# A nanobody at the strand edge of a CxxH/CxxC protein

The surface covered by this nanobody lay along a beta strand near the N terminus of its target, a CxxH/CxxC protein, and spread onto neighbouring strands and loops. It mixed leucines and aromatic rings with positively charged side chains.

Target sequence, possibly one domain of the protein: MARLLCKCGEYLSTVEAPNDVQLHVYTDKEWDDIINMGDLIDPLSIPDPKNEVWHCTNCGRIYVFNEDNTVKRIYSLEEDTEK

Starting nanobody: EVQLLESGGGEVQPGGSLRLSCAASGFTISNYALSWYRQAPGKQREWVSTILSSGRTFYAESVKGRFTISRDNAKNTLYLQMSSLRAEDTAVYYCAAENVREYDGVYIIEDDDDYWGQGTLVTVKP

Structure prediction before any mutation:
């Protein structure tokens, strides 16, 4: 899966590598397993996260996908408190 | 045999207008999302606009207010009306028929079973 139209109308694509859309999200347990693989880690041996996660660069929505690329969860930005 | 054929490209002065057409044969466009993409020399192909089977439209920010996508299912044809053309609009324009899955107002564009045209060149003179 490489493209979607966000609920806000923004076109999101992960075709470009690197891109600003895909996030690499691990639980702390998953992360612990990665850092305990050895003293030196081959980047190619790092497992993919259980769920693919995308971020909308326009509206800030977060999309979490199932393994079959169906939508698992959509999180909407409630408010931007950074300013 | 399935074909999408773009037409209507050409040379135009800045601020001018062109209407692109994309005629489909060998399949019916009615249930497809239809899109325009463009590729300028030395650049990656970029998305321009999409019209869903429902008629809902989406536009890249760079073309909003200047381009209008439309479809005529009876003529099996997609259109792009381009206005206020600029030098940066110079590109080969491609039409595509795409399958889209919808989840609560999100549209996932599937990469399999897409149909693509061969492209039509639009040149906006300096």
């Amino acid at each position: 899966m490489a493209r979607l139209l966000c609920k806000c109308g923004e076109y999101l694509s992960t075709v470009e590598a690197p891109n600003d859309v895909q996030l690499h999200v691990y639980t702390d347990k998953e992360w612990d397993d990665i850092i305990n693989m050895g003293d030196l880690i081959d980047p190619l041996s790092i497992p993919d996260p259980k769920n693919e996660v995308w971020h909308c660069t326009n509206c800030g929505r977060i999309y979490v996908f199932n393994e079959d690329n169906t939508v698992k969860r959509i999180y909407s930005l409630e408010e931007d408190t950074e300013k | 045999e399935v074909q999408l054929l773009e037409s209507g490209g050409g040379e135009v002065q800045p601020g001018g207008s062109l209407r692109l057409s994309c005629a489909a044969s060998g399949f019916t466009i009615s249930n497809y999302a239809l899109s325009w993409y463009r590729q300028a020399p030395g650049k990656q192909r970029e998305w321009v606009s999409t019209i869903l089977s429902s008629g809902r439209t989406f536009y890249a920010e760079s073309v909003k207010g200047r381009f209008t996508i439309s479809r005529d299912n009876a003529k099996n044809t997609l259109y792009l009306q381009m206005s206020s053309l600029r030098a940066e609009d110079t590109a080969v324009y491609y039409c595509a028929a795409e399958n889209v899955r919808e989840y609560d107002g999100v549209y996932i564009i599937e990469d399999d079973d897409d149909y693509w045209g061969q492209g039509t060149l639009v040149t906006v003179k300096p």

All structures and binding effects described here were computed, not measured. Numbering is sequential along each chain and follows no antibody scheme.

In the starting model, the binder's CDR3 loop ran alongside the target strand, with Tyr107 and Ile109 making backbone hydrogen bonds to target Leu5 and Arg3, respectively. Binder Glu98, Asp111 and Asp114 formed salt bridges with that arginine, while CDR2 and framework residues covered target Leu5 and Tyr11. Each candidate was made from, and compared with, the best design so far, called the template. All mutations were in the binder.

## CDR3 along the target strand

The first candidate combined Glu98 to Trp, Val106 to Ala and Ile109 to Leu, and what these did was reduce predicted binding. In the template, Glu98 had paired with target Arg3, Val106 had rested against target Leu4, Lys7 and Tyr63, and Ile109 had covered target Arg3, Leu5 and Tyr11. The candidate could not be placed reliably, and no one mutation could be blamed.

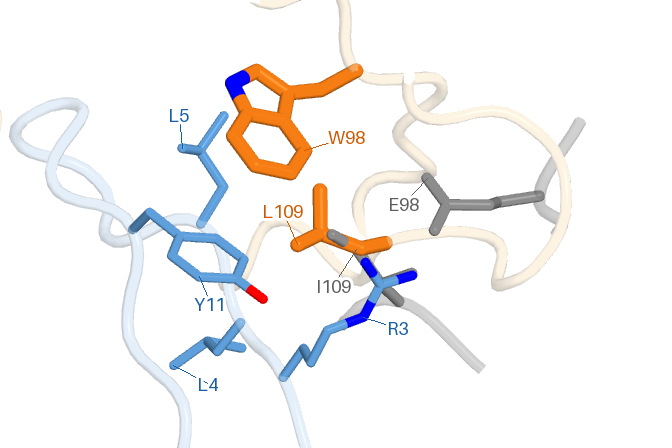
Ile109 to Leu and Glu98 to Trp near target Arg3, Leu4, Leu5 and Tyr11, with old side chains gray, new ones orange and target residues blue. Here and below, any dashes link polar atoms that lie close in one sampled model; the text counts only contacts that most of the models share.

Adding Glu98 to Trp alone was expected to make binding far weaker. It replaced a carboxylate that complemented target Arg3 with a bulky, neutral ring. The starting surroundings may have accommodated that exchange poorly, though no dependable structure showed where the ring went.

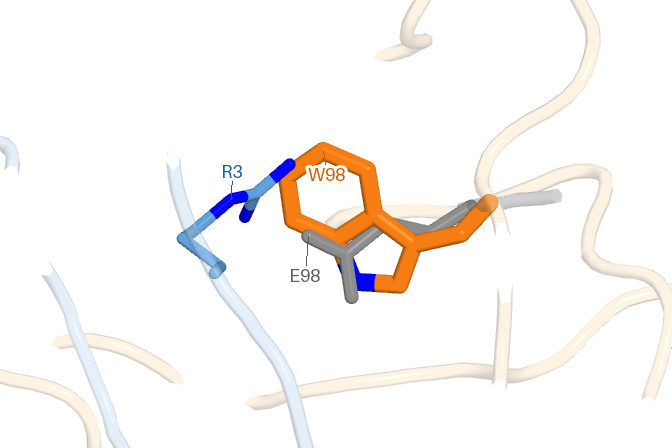
Glu98 to Trp beside target Arg3, with the candidate overlaid on the template's pose.

With Arg101 to Trp, the binder was predicted to grip the target less well. The arginine had only grazed target Asn69 and Thr70, and the tryptophan's placement was uncertain, so the contacts did not explain the loss.

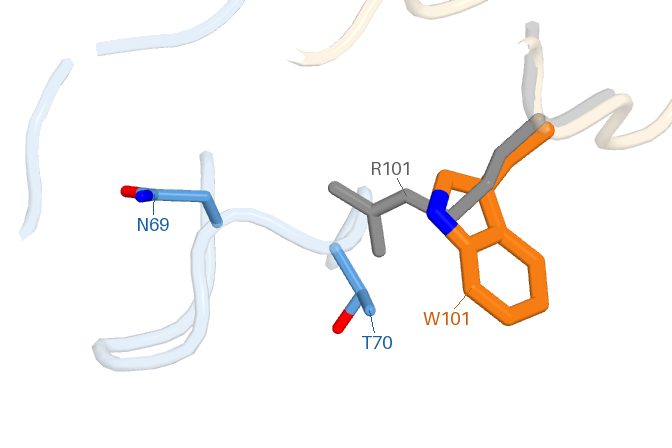
Arg101 to Trp beside target Asn69 and Thr70.

Next came Ile109 to Val, which gave a looser predicted binder than the template. Valine keeps isoleucine's branched shape but is one carbon shorter. No trustworthy pose emerged, but the smaller side chain plausibly filled less of the space between target Arg3, Leu5 and Tyr11.

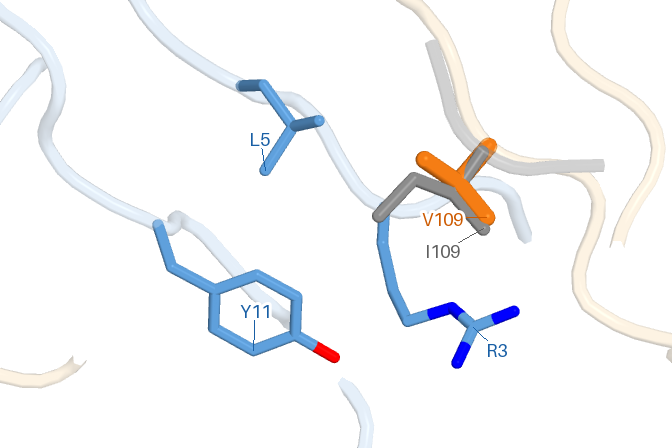
Ile109 to Val among target Arg3, Leu5 and Tyr11.

What Tyr107 to Trp did was lower the computed affinity. The tyrosine had lain against target Leu5 while their backbones shared a hydrogen bond. Tryptophan can make the same bond, so its larger ring was the likelier difficulty, although the complex was too uncertain to confirm this.

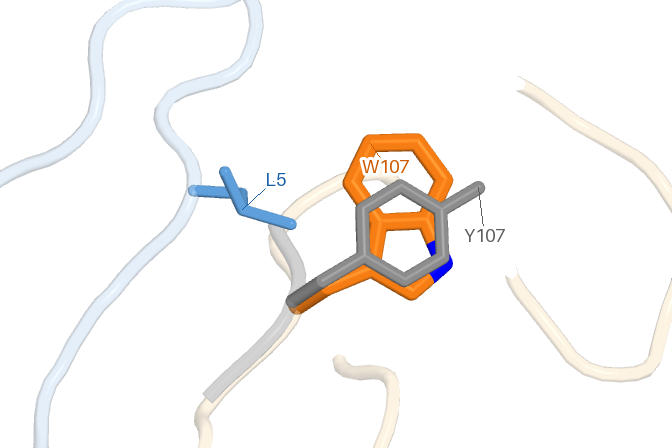
Tyr107 to Trp beside target Leu5.

## CDR2 and CDR3 around target Leu5 and Lys7

Introducing Phe58 to Ile was expected to weaken binding. The phenyl ring had spanned target Leu5 and Gly9, whereas isoleucine reached only the leucine. Binder Trp47 also lost contact with target Leu5, and Ile109 with target Tyr11, although Asp111 now touched target Met1. Glycine leaves the backbone exposed, and a flat ring probably covered that spot better than a branched chain did.

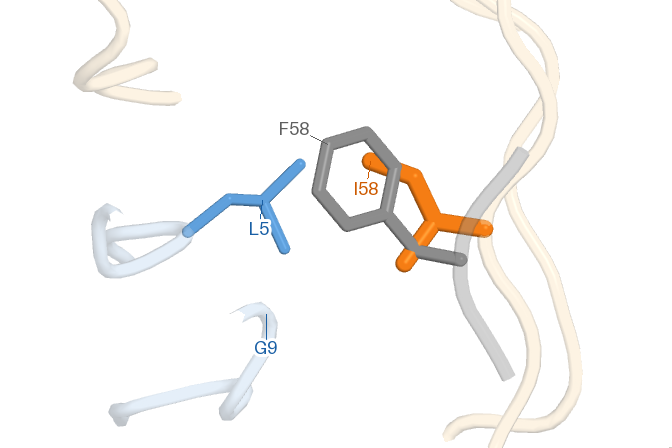
Phe58 to Ile beside target Leu5 and Gly9.

With Phe58 to Arg, Glu98 to Gln and Ile109 to Asp, the modelled grip was far worse. Charges replaced hydrophobic side chains that had covered target Leu5, and a charge facing target Arg3 disappeared. Burying charge against leucine is generally costly, but the effects could not be separated, and the binder found no convincing position.

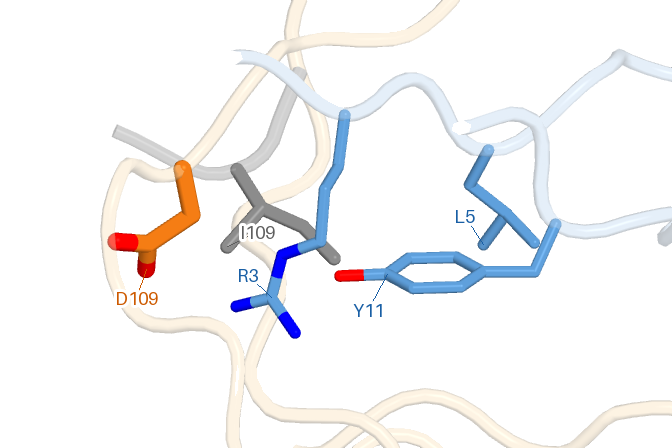
Ile109 to Asp among target Arg3, Leu5 and Tyr11.

Val106 to Ile was evaluated next, and the result was a looser predicted binder. Valine had already touched target Leu4, Lys7 and Tyr63, so an extra carbon may have crowded the site. The candidate's own contacts could not be assigned.

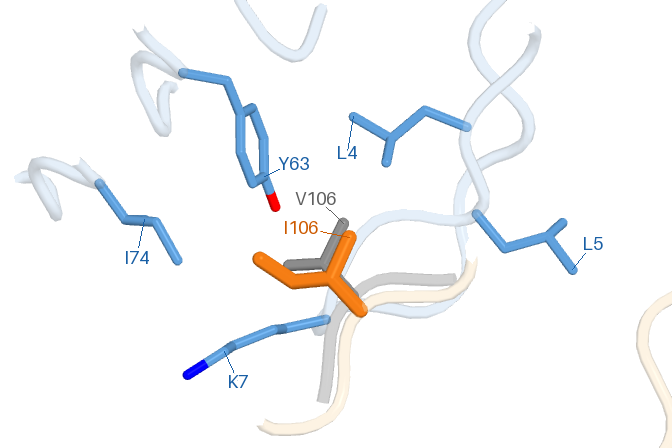
Val106 to Ile near target Leu4, Lys7, Tyr63 and Ile74.

Together, Arg56 to Phe, Asp104 to Met and Ile109 to Val sharply reduced predicted binding. Arg56 had scarcely reached target Lys7, but Asp104 had held it through a salt bridge and a backbone hydrogen bond. Methionine cannot form that bridge, and Val109 had already fared poorly alone. Both may have contributed, though there was no reliable complex to inspect.

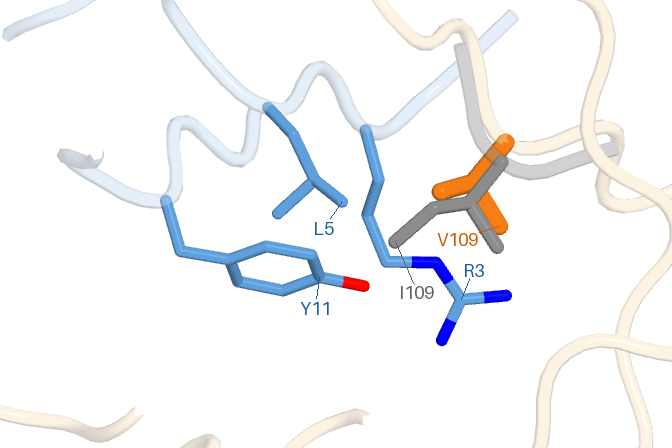
Ile109 to Val beside target Arg3, Leu5 and Tyr11.

Adding Val106 to Ala by itself was expected to make binding tighter. Alanine kept the contact with target Tyr63 and exchanged those with target Leu4 and Lys7 for Cys6. Binder Arg56 also gained a hydrogen bond to the backbone of target Lys7. Read alongside the isoleucine result, this suggested that a small side chain let the loop settle more comfortably. This candidate became the template.

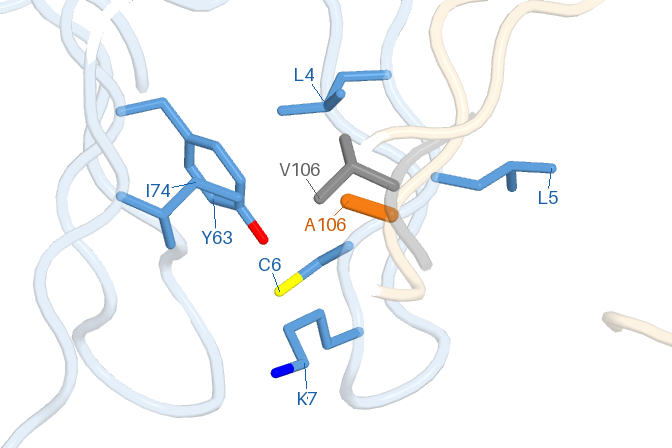
Val106 to Ala near target Leu4, Cys6, Lys7 and Tyr63.

## CDR3 between target Leu4 and Val71

With Leu52 to Val, Glu98 to Trp and Ile108 to Leu, the binder was predicted to grip better, and all three joined Ala106 in the template. Val52 brushed target Leu5, where Leu52 had made no consistent contact. Trp98 lay against target Arg3 in place of the salt bridge, and residue 108 shifted from target Thr70 and Val71 to Leu4. New hydrogen bonds linked binder Tyr37 to target Tyr11, and binder Tyr103 to the backbone of target Val71.

An indole ring can interact favorably with arginine, yet Trp98 alone had done very badly in the starting design. Its effect apparently depended on the surrounding sequence, and none of the three mutations could be given sole credit.

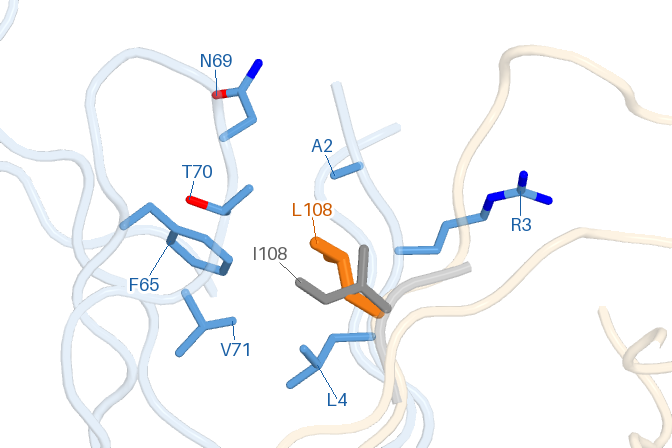
Ile108 to Leu near target Ala2, Leu4, Phe65, Thr70 and Val71.

The next candidate carried Tyr103 to Val, Leu108 to Thr and Asp111 to Trp, and was a far looser predicted binder than the template. It removed the ring beside target Val71, put a polar group where leucine had met target Leu4, and took an acidic partner from target Arg3. Any of these might have mattered, and its placement remained unresolved.

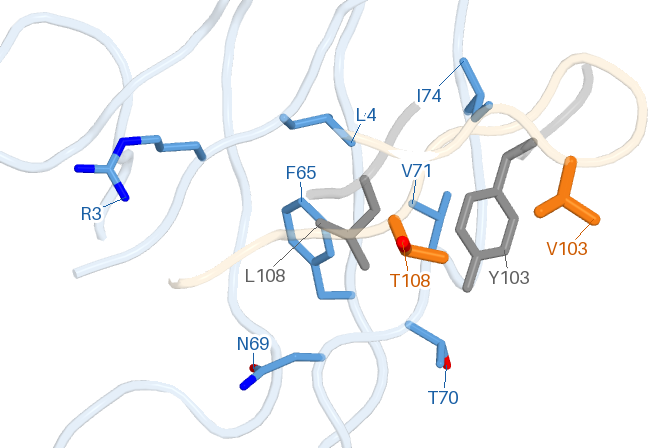
Leu108 to Thr and Tyr103 to Val near target Leu4, Phe65, Thr70 and Val71.

What Tyr103 to Trp, Ala106 to Trp and Leu108 to Gln did was greatly reduce computed binding. The old side chains had met target Val71, Cys6, Tyr63 and Leu4, and no credible arrangement emerged for the new ones. Tryptophan ran against the apparent preference for a small residue at 106, but its effect was not isolated.

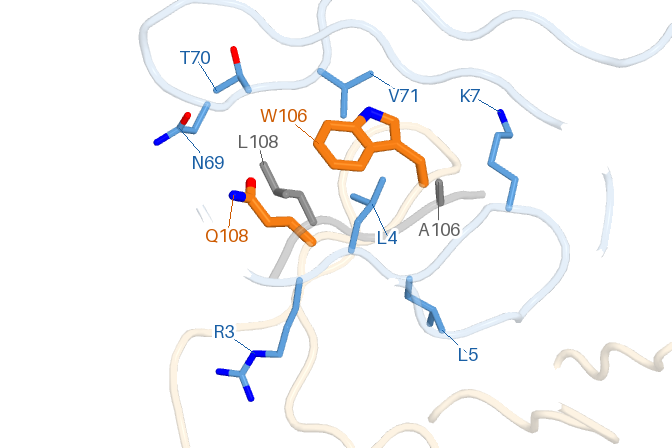
Ala106 to Trp and Leu108 to Gln near target Leu4, Leu5, Lys7 and Val71.

Introducing Tyr103 to Ser alone was expected to make binding far weaker. Tyrosine had both leaned on target Val71 and hydrogen-bonded to its backbone. Serine retains a hydroxyl but lacks the ring's reach and surface, a likely explanation even though the new contacts were unknown.

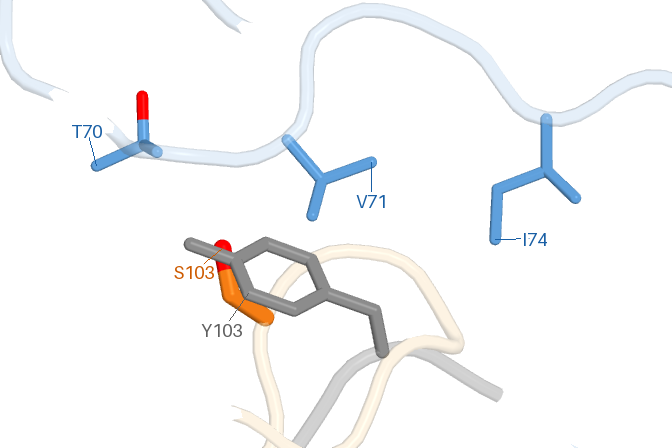
Tyr103 to Ser near target Thr70, Val71 and Ile74.

## The paired strands and the adjacent target loop

With Tyr107 to Lys, the modelled grip was far worse. The binder adopted a different pose, in which Lys107 touched target Thr70 and had neither the backbone bond nor the packing with target Leu5. Since tryptophan had also fared poorly here, tyrosine's particular shape may have helped keep the strands aligned.

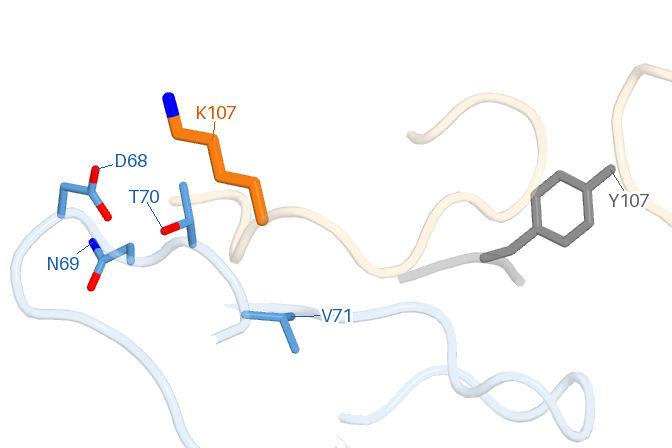
Tyr107 to Lys near target Asp68, Asn69, Thr70 and Val71, with the template overlaid on the candidate's pose.

Ile109 to Leu was then evaluated, and it gave a tighter predicted binder that became the template. Leucine kept the backbone bond to target Arg3 and the packing against target Arg3 and Leu5. Elsewhere, binder Tyr37 settled against target Tyr11 and binder Arg101 against target Thr70, while Asp111 lost its salt bridge to target Arg3. Unlike valine or aspartate, leucine preserved the hydrophobic volume, and its different branching may have eased the surrounding fit.

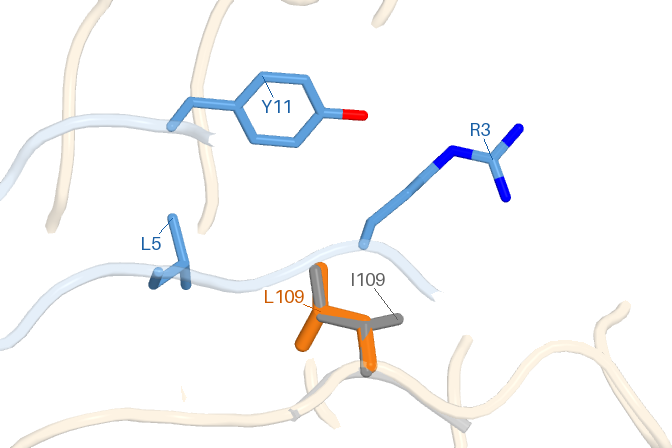
Ile109 to Leu among target Arg3, Leu5 and Tyr11.

The effect of Tyr103 to Ile was to cut predicted binding severely. Isoleucine offered target Val71 a hydrophobic partner without a ring or hydroxyl, and no well-defined complex resulted. Together with the serine result, this suggested that neither polarity nor hydrophobicity alone could replace tyrosine.

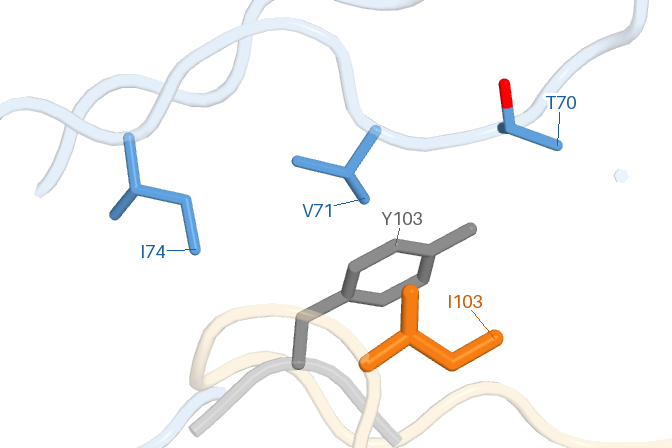
Tyr103 to Ile near target Thr70, Val71 and Ile74.

## The whole interface

The best design carried Leu52 to Val, Glu98 to Trp, Val106 to Ala, Ile108 to Leu and Ile109 to Leu. It was predicted to bind far better than the starting nanobody, and its interface was modelled with confidence. Only Val52 and Leu108 distinguished it from the unsuccessful first candidate, so one or both apparently allowed the other mutations to work together.

Final sequence: EVQLLESGGGEVQPGGSLRLSCAASGFTISNYALSWYRQAPGKQREWVSTIVSSGRTFYAESVKGRFTISRDNAKNTLYLQMSSLRAEDTAVYYCAAWNVREYDGAYLLEDDDDYWGQGTLVTVKP

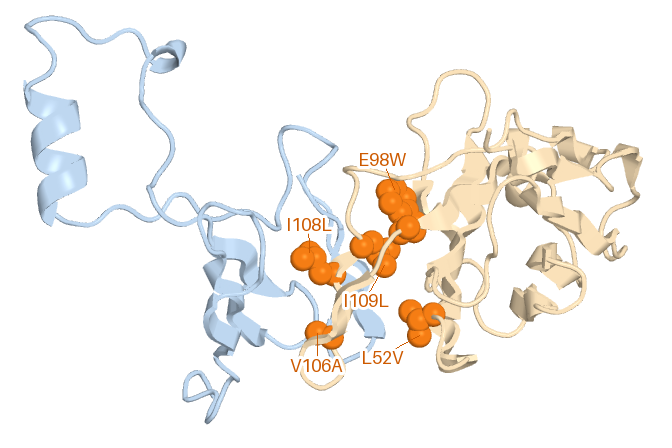
The final complex, with the target pale blue, the binder pale orange and the side chains that differ from the start shown as orange spheres.

The predictions favored a CDR3 paired backbone to backbone with target Leu5 and Arg3, through Tyr107 and Leu109. Around that pairing they favored a small residue at 106 against target Cys6 and Tyr63, tyrosine at 103 against target Val71, and an aromatic ring at 58 over target Leu5 and Gly9. The best design also placed Leu108 on target Ala2 and Leu4, Asp104 by target Lys7, and framework Tyr37 and Trp47 on target Tyr11, although none of these was tested alone. Tryptophan at 98 suited target Arg3 only alongside other mutations.

The predictions disfavored extra bulk at 106, a shorter side chain at 109, tryptophan at 101, isoleucine at 58, and every replacement tried for Tyr103 or Tyr107. Combinations that put charged or polar groups on the target's leucines also fared badly. Overall, they favored closely fitted hydrophobic and aromatic side chains along the strand, even when some salt bridges to target Arg3 were given up.